The surface this binder covers is a largely nonpolar patch where several strands meet a helix, edged by polar side chains and exposed backbone. It belongs to an acyl-CoA N-acyltransferase from Vibrio nigripulchritudo, and the binder is a 73-residue minibinder. All structures and effects on binding described here come from computer prediction, not from laboratory measurement.

Target sequence: MKFRLIKPEHDDFRFHCEQLKTAFANAVDPKTEFEEMRDAVQAQRASFYHLSGKGFSVRFVGQVRDKDYFVWALTGKGIIDATLKGIIPTVKACGYESITYGTYRKGMRRILSGLGFQSIQYQREAVATFHRLEV

Starting binder: LPGLPPRGRELAAKLRREEPGALREVYAAAAEPPPPNPFEFAAELFSLGFDSETVANAVELYRDIIAEQRRRQ

Predicted structure:
Amino acid sequence: MKFRLIKPEHDDFRFHCEQLKTAFANAVDPKTEFEEMRDAVQAQRASFYHLSGKGFSVRFVGQVRDKDYFVWALTGKGIIDATLKGIIPTVKACGYESITYGTYRKGMRRILSGLGFQSIQYQREAVATFHRLEV
Amino acid sequence: LPGLPPRGRELAAKLRREEPGALREVYAAAAEPPPPNPFEFAAELFSLGFDSETVANAVELYRDIIAEQRRRQ
């Protein structure tokens, strides 16, 4: 498998950002949320990856929040395998205590529940839901 | 290998082989700019094919380098 760091100075940065937009489709304000994520990547407050391997190809933006790795946005194919074989092992190797996903998508909530993630309650302030797994 | 600095690739290979003095070389590498954060460092090592134990050990040494650099500032 390969993690490719997608840097703002790379010629394909805009192309990769366009592929990630579907992660925000069900947000209250998809454009504003996408632009906040993009600005964080440009400011090096978050990291943007293309993670690929046999049977999976995902794009995700993540950031460290104390002892938790926060996956801000994720889209692509083979999300279960990308999470189990790529993202979680990397979070564990870094010594973080947990991984949290934020999502607007019903299908993503079902995937995370099936992987043993626990819901965290923020639904009153936003449409997004948050799901945490201790690693 | 692409995306990992030449010194980082050499150090990762030594850590994978468990060579003597790899820890001393980690501290010597502290005189060079390390990768921006531990997740980026670990992700590059996994992309090179290192196993989880080797990557975790390398991240521990990487953190020591970062902590030492912050003390000098």

The target's strands supply Phe3, Leu5, Ser47, Tyr49, Phe60 and Tyr69, and its helix supplies Pro89, Thr90, Val91, Ala93 and Cys94. The binder meets them with its third and fourth helices. Each variant is built on and compared with the current lead, the best design so far, which at first is the starting binder.

## Variant 1: positions 46 and 56

The binder's Phe46, in helix 3, rests against target Met1, Pro89, Thr90 and Ala93, and its Ala56, in helix 4, meets that same Ala93. Does p.Phe46Val + p.Ala56Leu undermine what the current lead does well?

Yes, predicted binding falls sharply, and no reliable complex emerges. Valine may be too short to replace the ring, or leucine too bulky for the alanine's place.

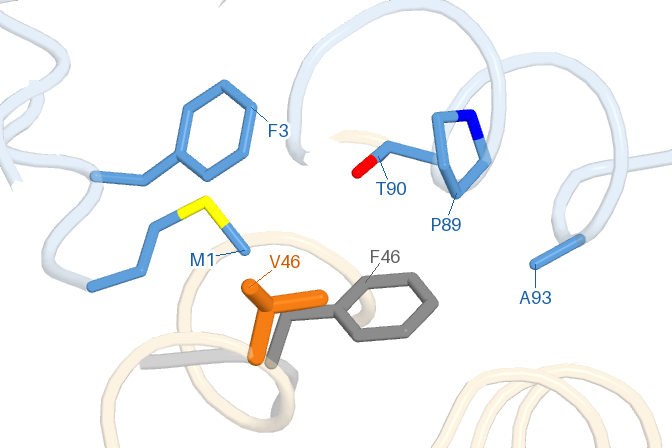
The p.Phe46Val swap near target Met1, Pro89, Thr90 and Ala93, with the old side chain gray, the new one orange and target residues blue. The close-ups each come from a single predicted structure, whose polar contacts are dashed; the text follows the consensus of the predictions, so the two can differ.

## Variant 2: positions 43 and 59

Binder Ala43, in helix 3, lies against target Phe3, and binder Val59, in helix 4, against target Cys94. Would you expect p.Ala43Pro + p.Val59Pro to improve, impair or maintain binding?

It likely impairs it severely, and the model cannot place the binder with confidence. Proline lacks the backbone hydrogen that helical bonding needs, so either swap could distort a contact helix.

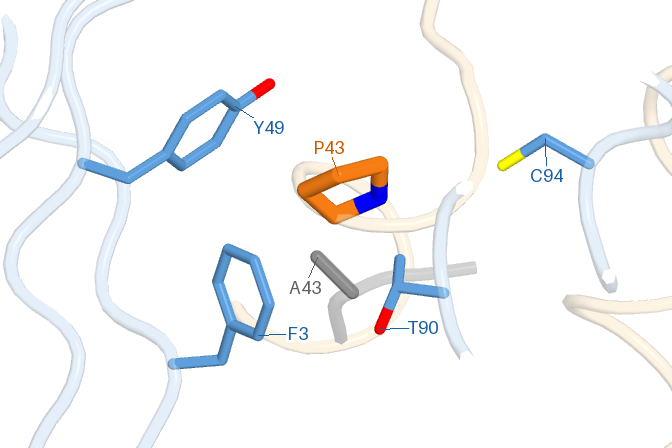
The p.Ala43Pro swap beside target Phe3, Tyr49, Thr90 and Cys94.

## Variant 3: positions 39 and 42

In binder helix 3, Phe39 nestles among target Phe3, Tyr49, Phe60, Tyr69, Thr90, Val91 and Cys94, while Ala42 only grazes Thr90 and Cys94. How would p.Phe39Leu + p.Ala42Leu change the interaction?

It is predicted to weaken it greatly, leaving no trustworthy binding arrangement. Leucine may underfill the aromatic pocket at 39, crowd the target helix at 42, or both.

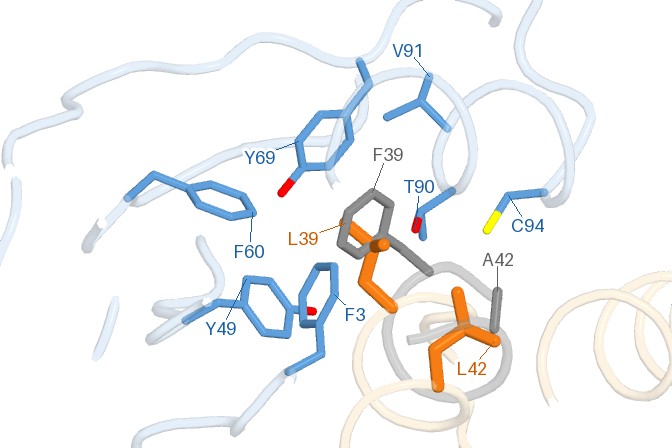
The p.Phe39Leu and p.Ala42Leu swaps among target Phe3, Tyr49, Phe60, Tyr69 and Cys94.

## Variant 4: positions 40 and 56

Binder Glu40, in helix 3, leans on target Leu5 and hydrogen-bonds to target Ser47, while binder Ala56 touches target Ala93. Does p.Glu40Lys + p.Ala56Ser undercut the current lead?

No, it builds on it: predicted binding improves, and this variant becomes the current lead. Lys40 keeps Leu5 but loses the hydrogen bond, and Ser56 only brushes Ala93. Binder Pro38, Ala43 and Phe46 gain target Cys94, Tyr49 and Phe3 respectively, while Phe46 leaves Pro89 and both it and binder Val55 leave Ala93. The binder may settle slightly differently, but these contacts do not clearly explain the gain.

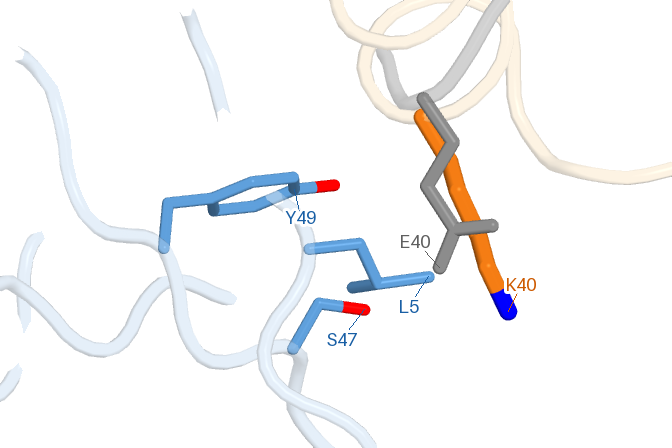
The p.Glu40Lys swap near target Leu5, Ser47 and Tyr49.

## Variant 5: positions 38 and 39

Binder Pro38, early in helix 3, now touches target Cys94, and its neighbor Phe39 fills the aromatic pocket. Is p.Pro38Gln + p.Phe39Tyr likely to improve, impair or maintain binding?

It likely impairs it badly, with no dependable docking. Both swaps bring polar groups to nonpolar contacts, and burying such groups without partners is a plausible cost.

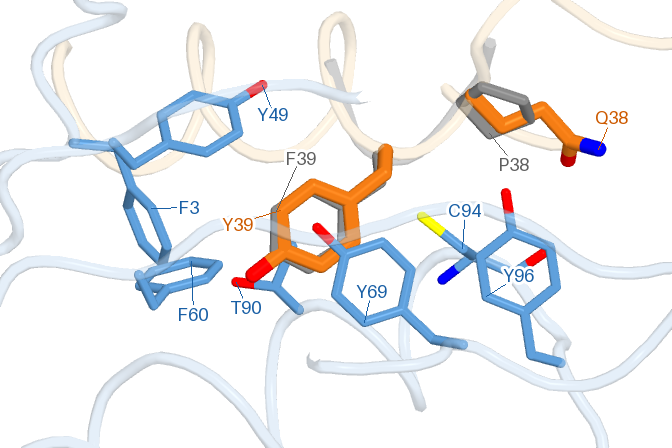
The p.Phe39Tyr and p.Pro38Gln swaps near target Tyr49, Phe60, Tyr69, Cys94 and Tyr96.

## Variant 6: positions 46 and 63

Binder Phe46 contacts target Met1, Phe3 and Thr90. Binder Arg63, in helix 4, lies against target Cys94 and hydrogen-bonds to its backbone. What would p.Phe46Tyr + p.Arg63Leu do to the interaction?

It would weaken it, the model predicts. Tyr46 keeps Met1 and Phe3 but loses Thr90, and Leu63 merely skims Ala93 and Cys94. Binder Phe39 also loses Cys94, and binder Ser47 loses its hydrogen bond to the backbone of target Phe3. Since leucine cannot replace arginine's bond either, the interface probably loosens at both edges.

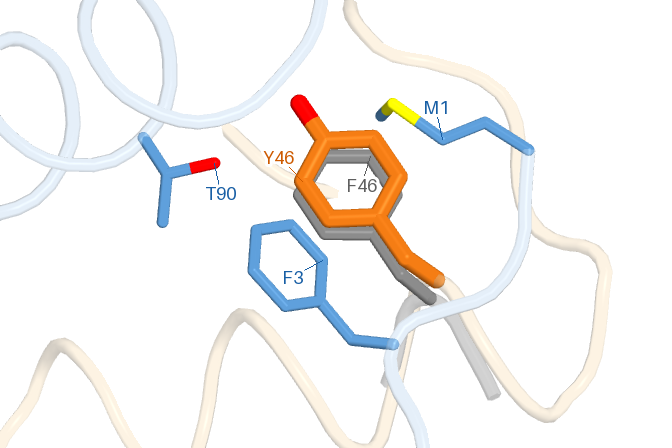
The p.Phe46Tyr swap beside target Met1, Phe3 and Thr90.

## Variant 7: positions 38 and 40

Binder Pro38 sits against target Cys94, and binder Lys40 against target Leu5. Does p.Pro38Val + p.Lys40Glu undermine the current lead's hold?

No, it builds on it, with a large predicted gain, and both swaps carry forward. Val38 keeps Cys94, and Glu40 keeps Leu5 while restoring the hydrogen bond to target Ser47. Binder Phe46 regains Pro89, and both it and Val55 regain Ala93, though binder Asn37, Ala43 and Arg63 lose some packing. The restored bond and valine's nonpolar fit may both help, but their shares cannot be separated.

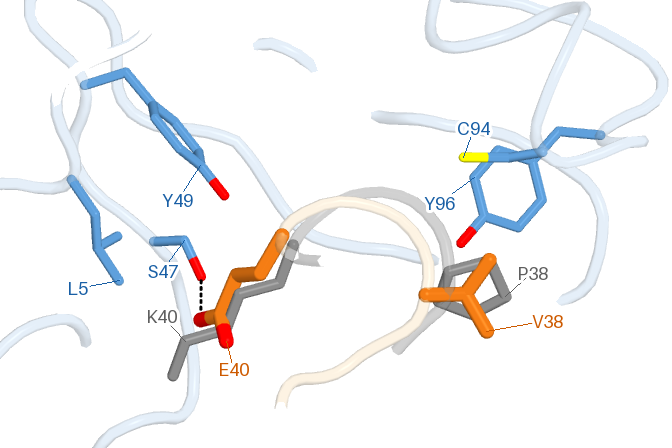
The p.Lys40Glu and p.Pro38Val swaps near target Leu5, Ser47, Tyr49 and Cys94.

## Variant 8: positions 34 and 37

In the binder loop before helix 3, Pro34 has no steady target contact and Asn37 just reaches target Ser47. Should p.Pro34Arg + p.Asn37Lys improve, impair or maintain binding?

It likely improves it, and this becomes the current lead. Arg34 lies along target Gln44 and hydrogen-bonds to it, while Lys37 bonds to that residue's backbone. Binder Glu40 adds packing against target Ser47 and a backbone hydrogen bond to target Tyr49, which binder Ala43 touches again. Long hydrogen-bond donors appear to extend the interface to a target loop the shorter residues missed.

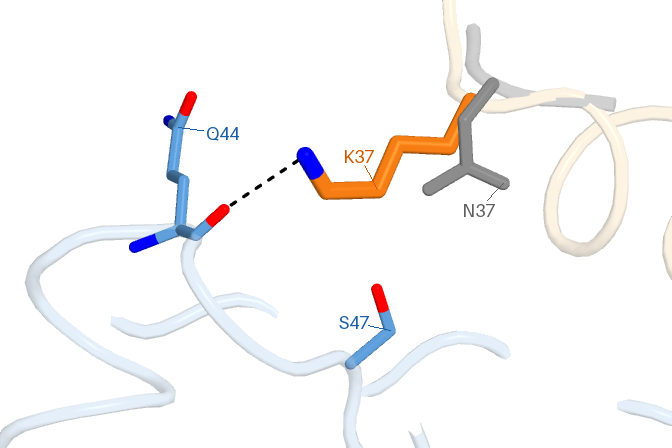
The p.Asn37Lys swap near target Gln44 and Ser47.

## Variant 9: positions 34 and 43

Binder Arg34 holds target Gln44, and binder Ala43 fits against target Phe3 and Tyr49. How would p.Arg34His + p.Ala43Phe alter the interaction?

It is expected to weaken it greatly. His34 has no lasting contact, whereas Phe43 adds target Leu51, Phe60, Gly86 and Thr90. Binder Phe39 loses Phe3, and binder Glu40 shifts from target Ser47 to Phe3. The new ring may displace its neighbors while histidine falls short of Gln44, so more contacts need not mean a better fit.

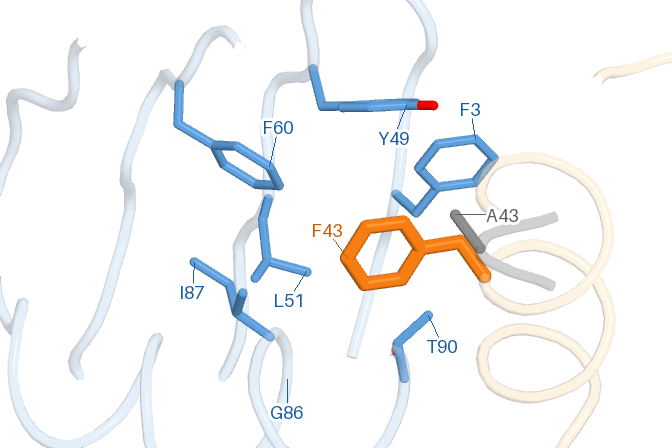
The p.Ala43Phe swap among target Phe3, Tyr49, Leu51, Phe60, Gly86 and Thr90.

## Variant 10: positions 42 and 55

Binder Ala42 lightly touches target Thr90 and Cys94, and binder Val55, in helix 4, rests on target Ala93. Does p.Ala42Asp + p.Val55Ile compromise the current lead?

Yes, predicted binding drops steeply, and the binder's placement becomes uncertain. A charge in alanine's narrow space seems the likelier problem, though the larger isoleucine could contribute.

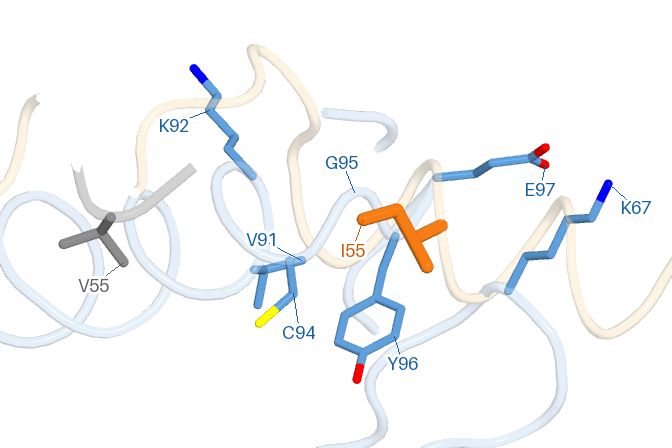
The p.Val55Ile swap, with the variant laid onto the earlier design's pose, near target Val91, Lys92, Cys94 and Tyr96.

## Variant 11: positions 43 and 47

Binder Ala43 meets target Phe3 and Tyr49. Binder Ser47, also in helix 3, touches Phe3 and hydrogen-bonds to its backbone. Would p.Ala43Leu + p.Ser47Phe improve, impair or maintain binding?

It likely impairs it. Leu43 adds target Thr90, and Phe47 lies against Lys2 and Phe3 but cannot make serine's bond. Binder Glu40 and Glu44 pick up Phe3 as Phe39 loses it, and Glu40 leaves target Ser47. The rearrangement resembles that with Phe43, suggesting that bulk at 43 disturbs the fit.

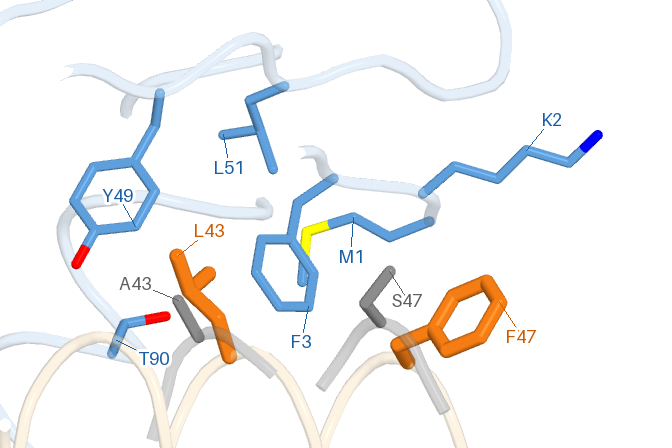
The p.Ala43Leu and p.Ser47Phe swaps near target Lys2, Phe3, Tyr49 and Thr90.

## Variant 12: positions 8 and 57

Neither binder Gly8, in helix 1, nor Asn57, in helix 4, steadily touches the target. How would p.Gly8Ala + p.Asn57Asp affect the interaction?

It likely wouldn't change it, and the current lead stays. The new residues also remain out of contact, which probably explains the tie. Binder Glu40 and Ala43 lose some contact with target Tyr49, and binder Ser47 with target Phe3, at no evident cost.

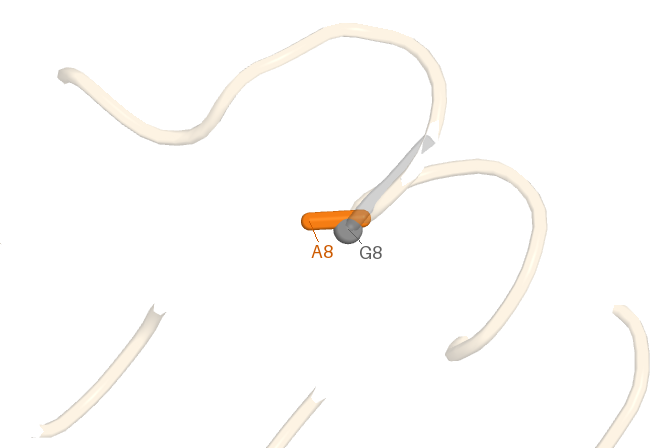
The p.Gly8Ala swap, with no target residue close enough to be drawn.

## Variant 13: positions 39 and 56

Binder Phe39 occupies the pocket between the target's strands and helix, and binder Ser56 touches target Ala93. Does p.Phe39Leu + p.Ser56Thr undermine this fit?

Yes, by a wide predicted margin. Thr56 keeps Ala93, but Leu39 no longer reaches target Phe60 or Val91. Binder Phe46 loses Pro89 and Ala93, and binder Ser47 loses its hydrogen bond. Leu39 has now fared poorly with different partner swaps, suggesting that it underfills the pocket.

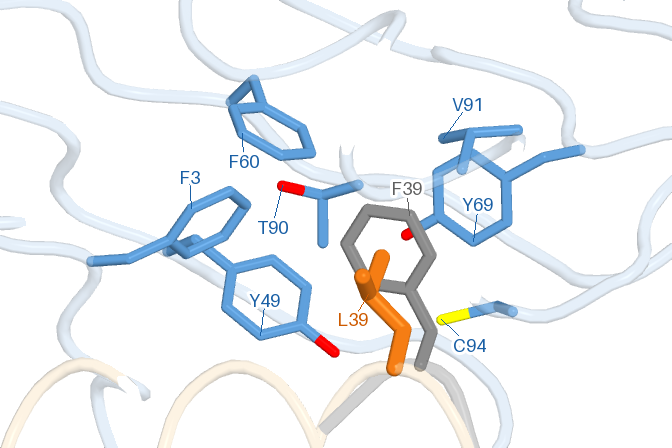
The p.Phe39Leu swap among target Phe3, Tyr49, Phe60, Tyr69, Val91 and Cys94.

## Variant 14: positions 37 and 59

Binder Lys37 bonds to the backbone of target Gln44, while binder Val59 now only grazes target Ala93 and Cys94. Do you expect p.Lys37Tyr + p.Val59Ile to improve, impair or maintain binding?

It likely impairs it. Tyr37 trades Gln44 for target Val64, and Ile59 presses on Cys94. Binder Phe39 loses Val91, and binder Glu40 loses its packing against target Ser47 and its backbone bond to Tyr49. The new nonpolar contacts apparently fail to repay these losses.

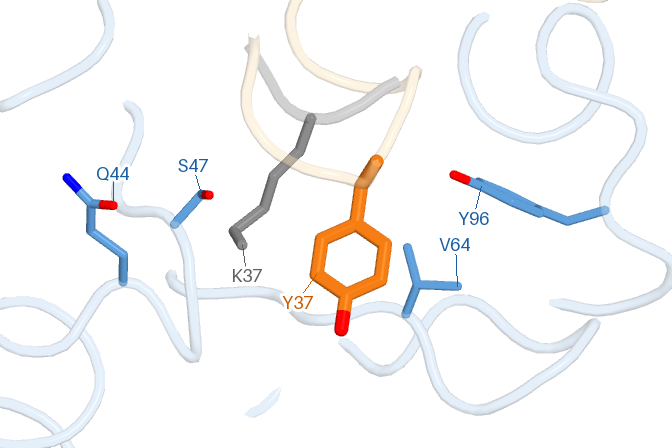
The p.Lys37Tyr swap near target Gln44, Ser47, Val64 and Tyr96.

## Variant 15: positions 40 and 56

Binder Glu40 touches target Leu5, Ser47 and Tyr49, hydrogen-bonding to Ser47 and, through backbone, to Tyr49. Binder Ser56 meets target Ala93. How would p.Glu40Tyr + p.Ser56Ala change the interaction?

It likely wouldn't change it much, so the current lead is kept. Tyr40 rests against Leu5 and Tyr49 without those bonds, and Ala56 keeps Ala93. Binder Ser47 gains target Lys2, while binder Phe39, Ala43 and Ser47 each lose some packing. The ring may compensate for the missing bonds, which evidently are not essential.

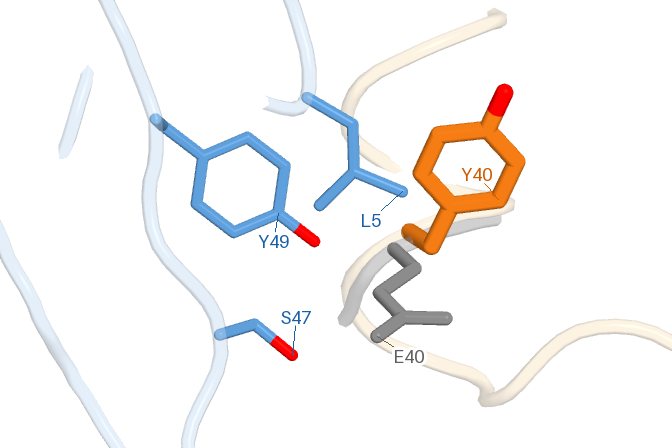
The p.Glu40Tyr swap beside target Leu5, Ser47 and Tyr49.

## Variant 16: positions 39 and 40

Binder Phe39 sits in the aromatic pocket, with Glu40 alongside it against target Leu5, Ser47 and Tyr49. Does p.Phe39Tyr + p.Glu40Tyr undermine the current lead?

Yes, predicted binding is far poorer. Tyr39 keeps the pocket contacts except target Phe3, and Tyr40 again meets Leu5 and Tyr49. Because Tyr40 was tolerated alongside Ala56, suspicion falls on Tyr39, whose hydroxyl may be costly to bury.

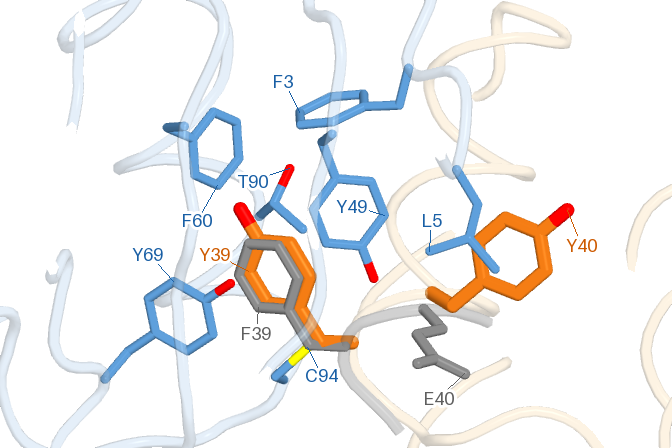
The p.Phe39Tyr and p.Glu40Tyr swaps near target Leu5, Tyr49, Phe60, Tyr69 and Cys94.

## Variant 17: positions 37 and 39

Binder Lys37 reaches the backbone of target Gln44, and binder Phe39 lies among target Phe3, Tyr49, Phe60 and Tyr69. Will p.Lys37Thr + p.Phe39Lys improve, impair or maintain binding?

It likely impairs it drastically, and no credible complex forms in the model. Lysine would bring a charge into a nonpolar pocket, and threonine is probably too short to reach Gln44.

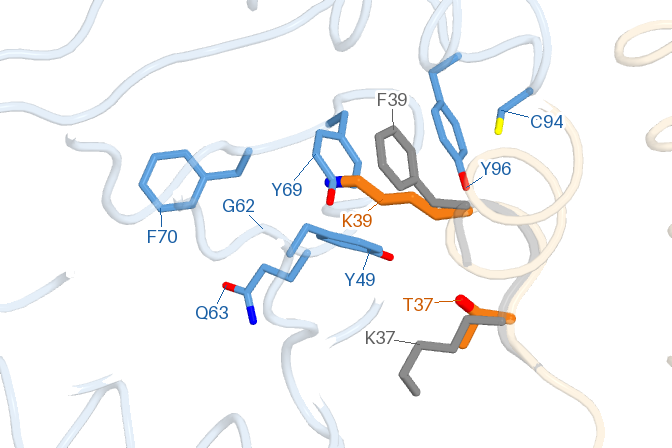
The p.Phe39Lys and p.Lys37Thr swaps, with the variant laid onto the earlier design's pose, near target Tyr49, Gln63, Tyr69 and Cys94.

## What this target asks of a binder

The best design is variant 8, which differs from the start by p.Pro34Arg + p.Asn37Lys + p.Pro38Val + p.Ala56Ser. It is predicted to bind far better than the start, with a confidently modelled interface.

Final binder: LPGLPPRGRELAAKLRREEPGALREVYAAAAEPRPPKVFEFAAELFSLGFDSETVSNAVELYRDIIAEQRRRQ

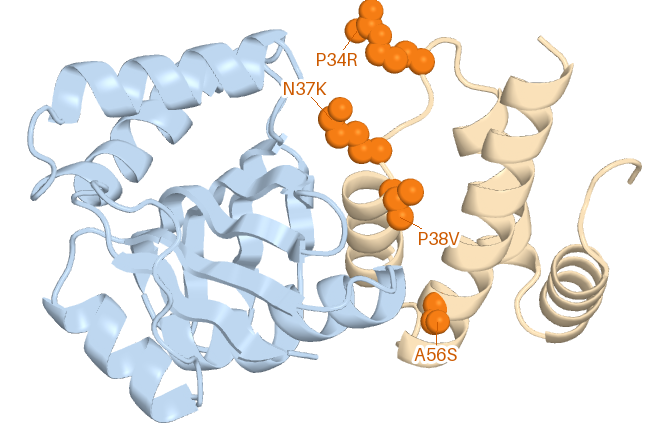
The whole final complex, with the target pale blue, the binder pale orange and side chains that differ from the start as orange spheres.

Because swaps came in pairs, lessons about single positions are inferences. The predictions most consistently favor phenylalanine at binder position 39, between the target's aromatic strand residues and its helix. They also favor Phe46 against target Met1, Pro89, Thr90 and Ala93, alanines at 42 and 43, valine at 38 beside target Cys94, and Val55 with a small residue at 56 over target Ala93.

Around that core, they favor hydrogen bonds from binder Arg34 and Lys37 to target Gln44, from binder Ser47 to the backbone of target Phe3, and from binder Arg63 to the backbone of target Cys94. Position 40 is more forgiving: glutamate bonds to target Ser47, but tyrosine can keep pace.

The predictions argue against smaller, more polar or charged residues at 39, bulk or charge at 42, bulk at 43, prolines within the contact helices, and trading the hydrogen bonds at 37, 47 or 63 for nonpolar contact.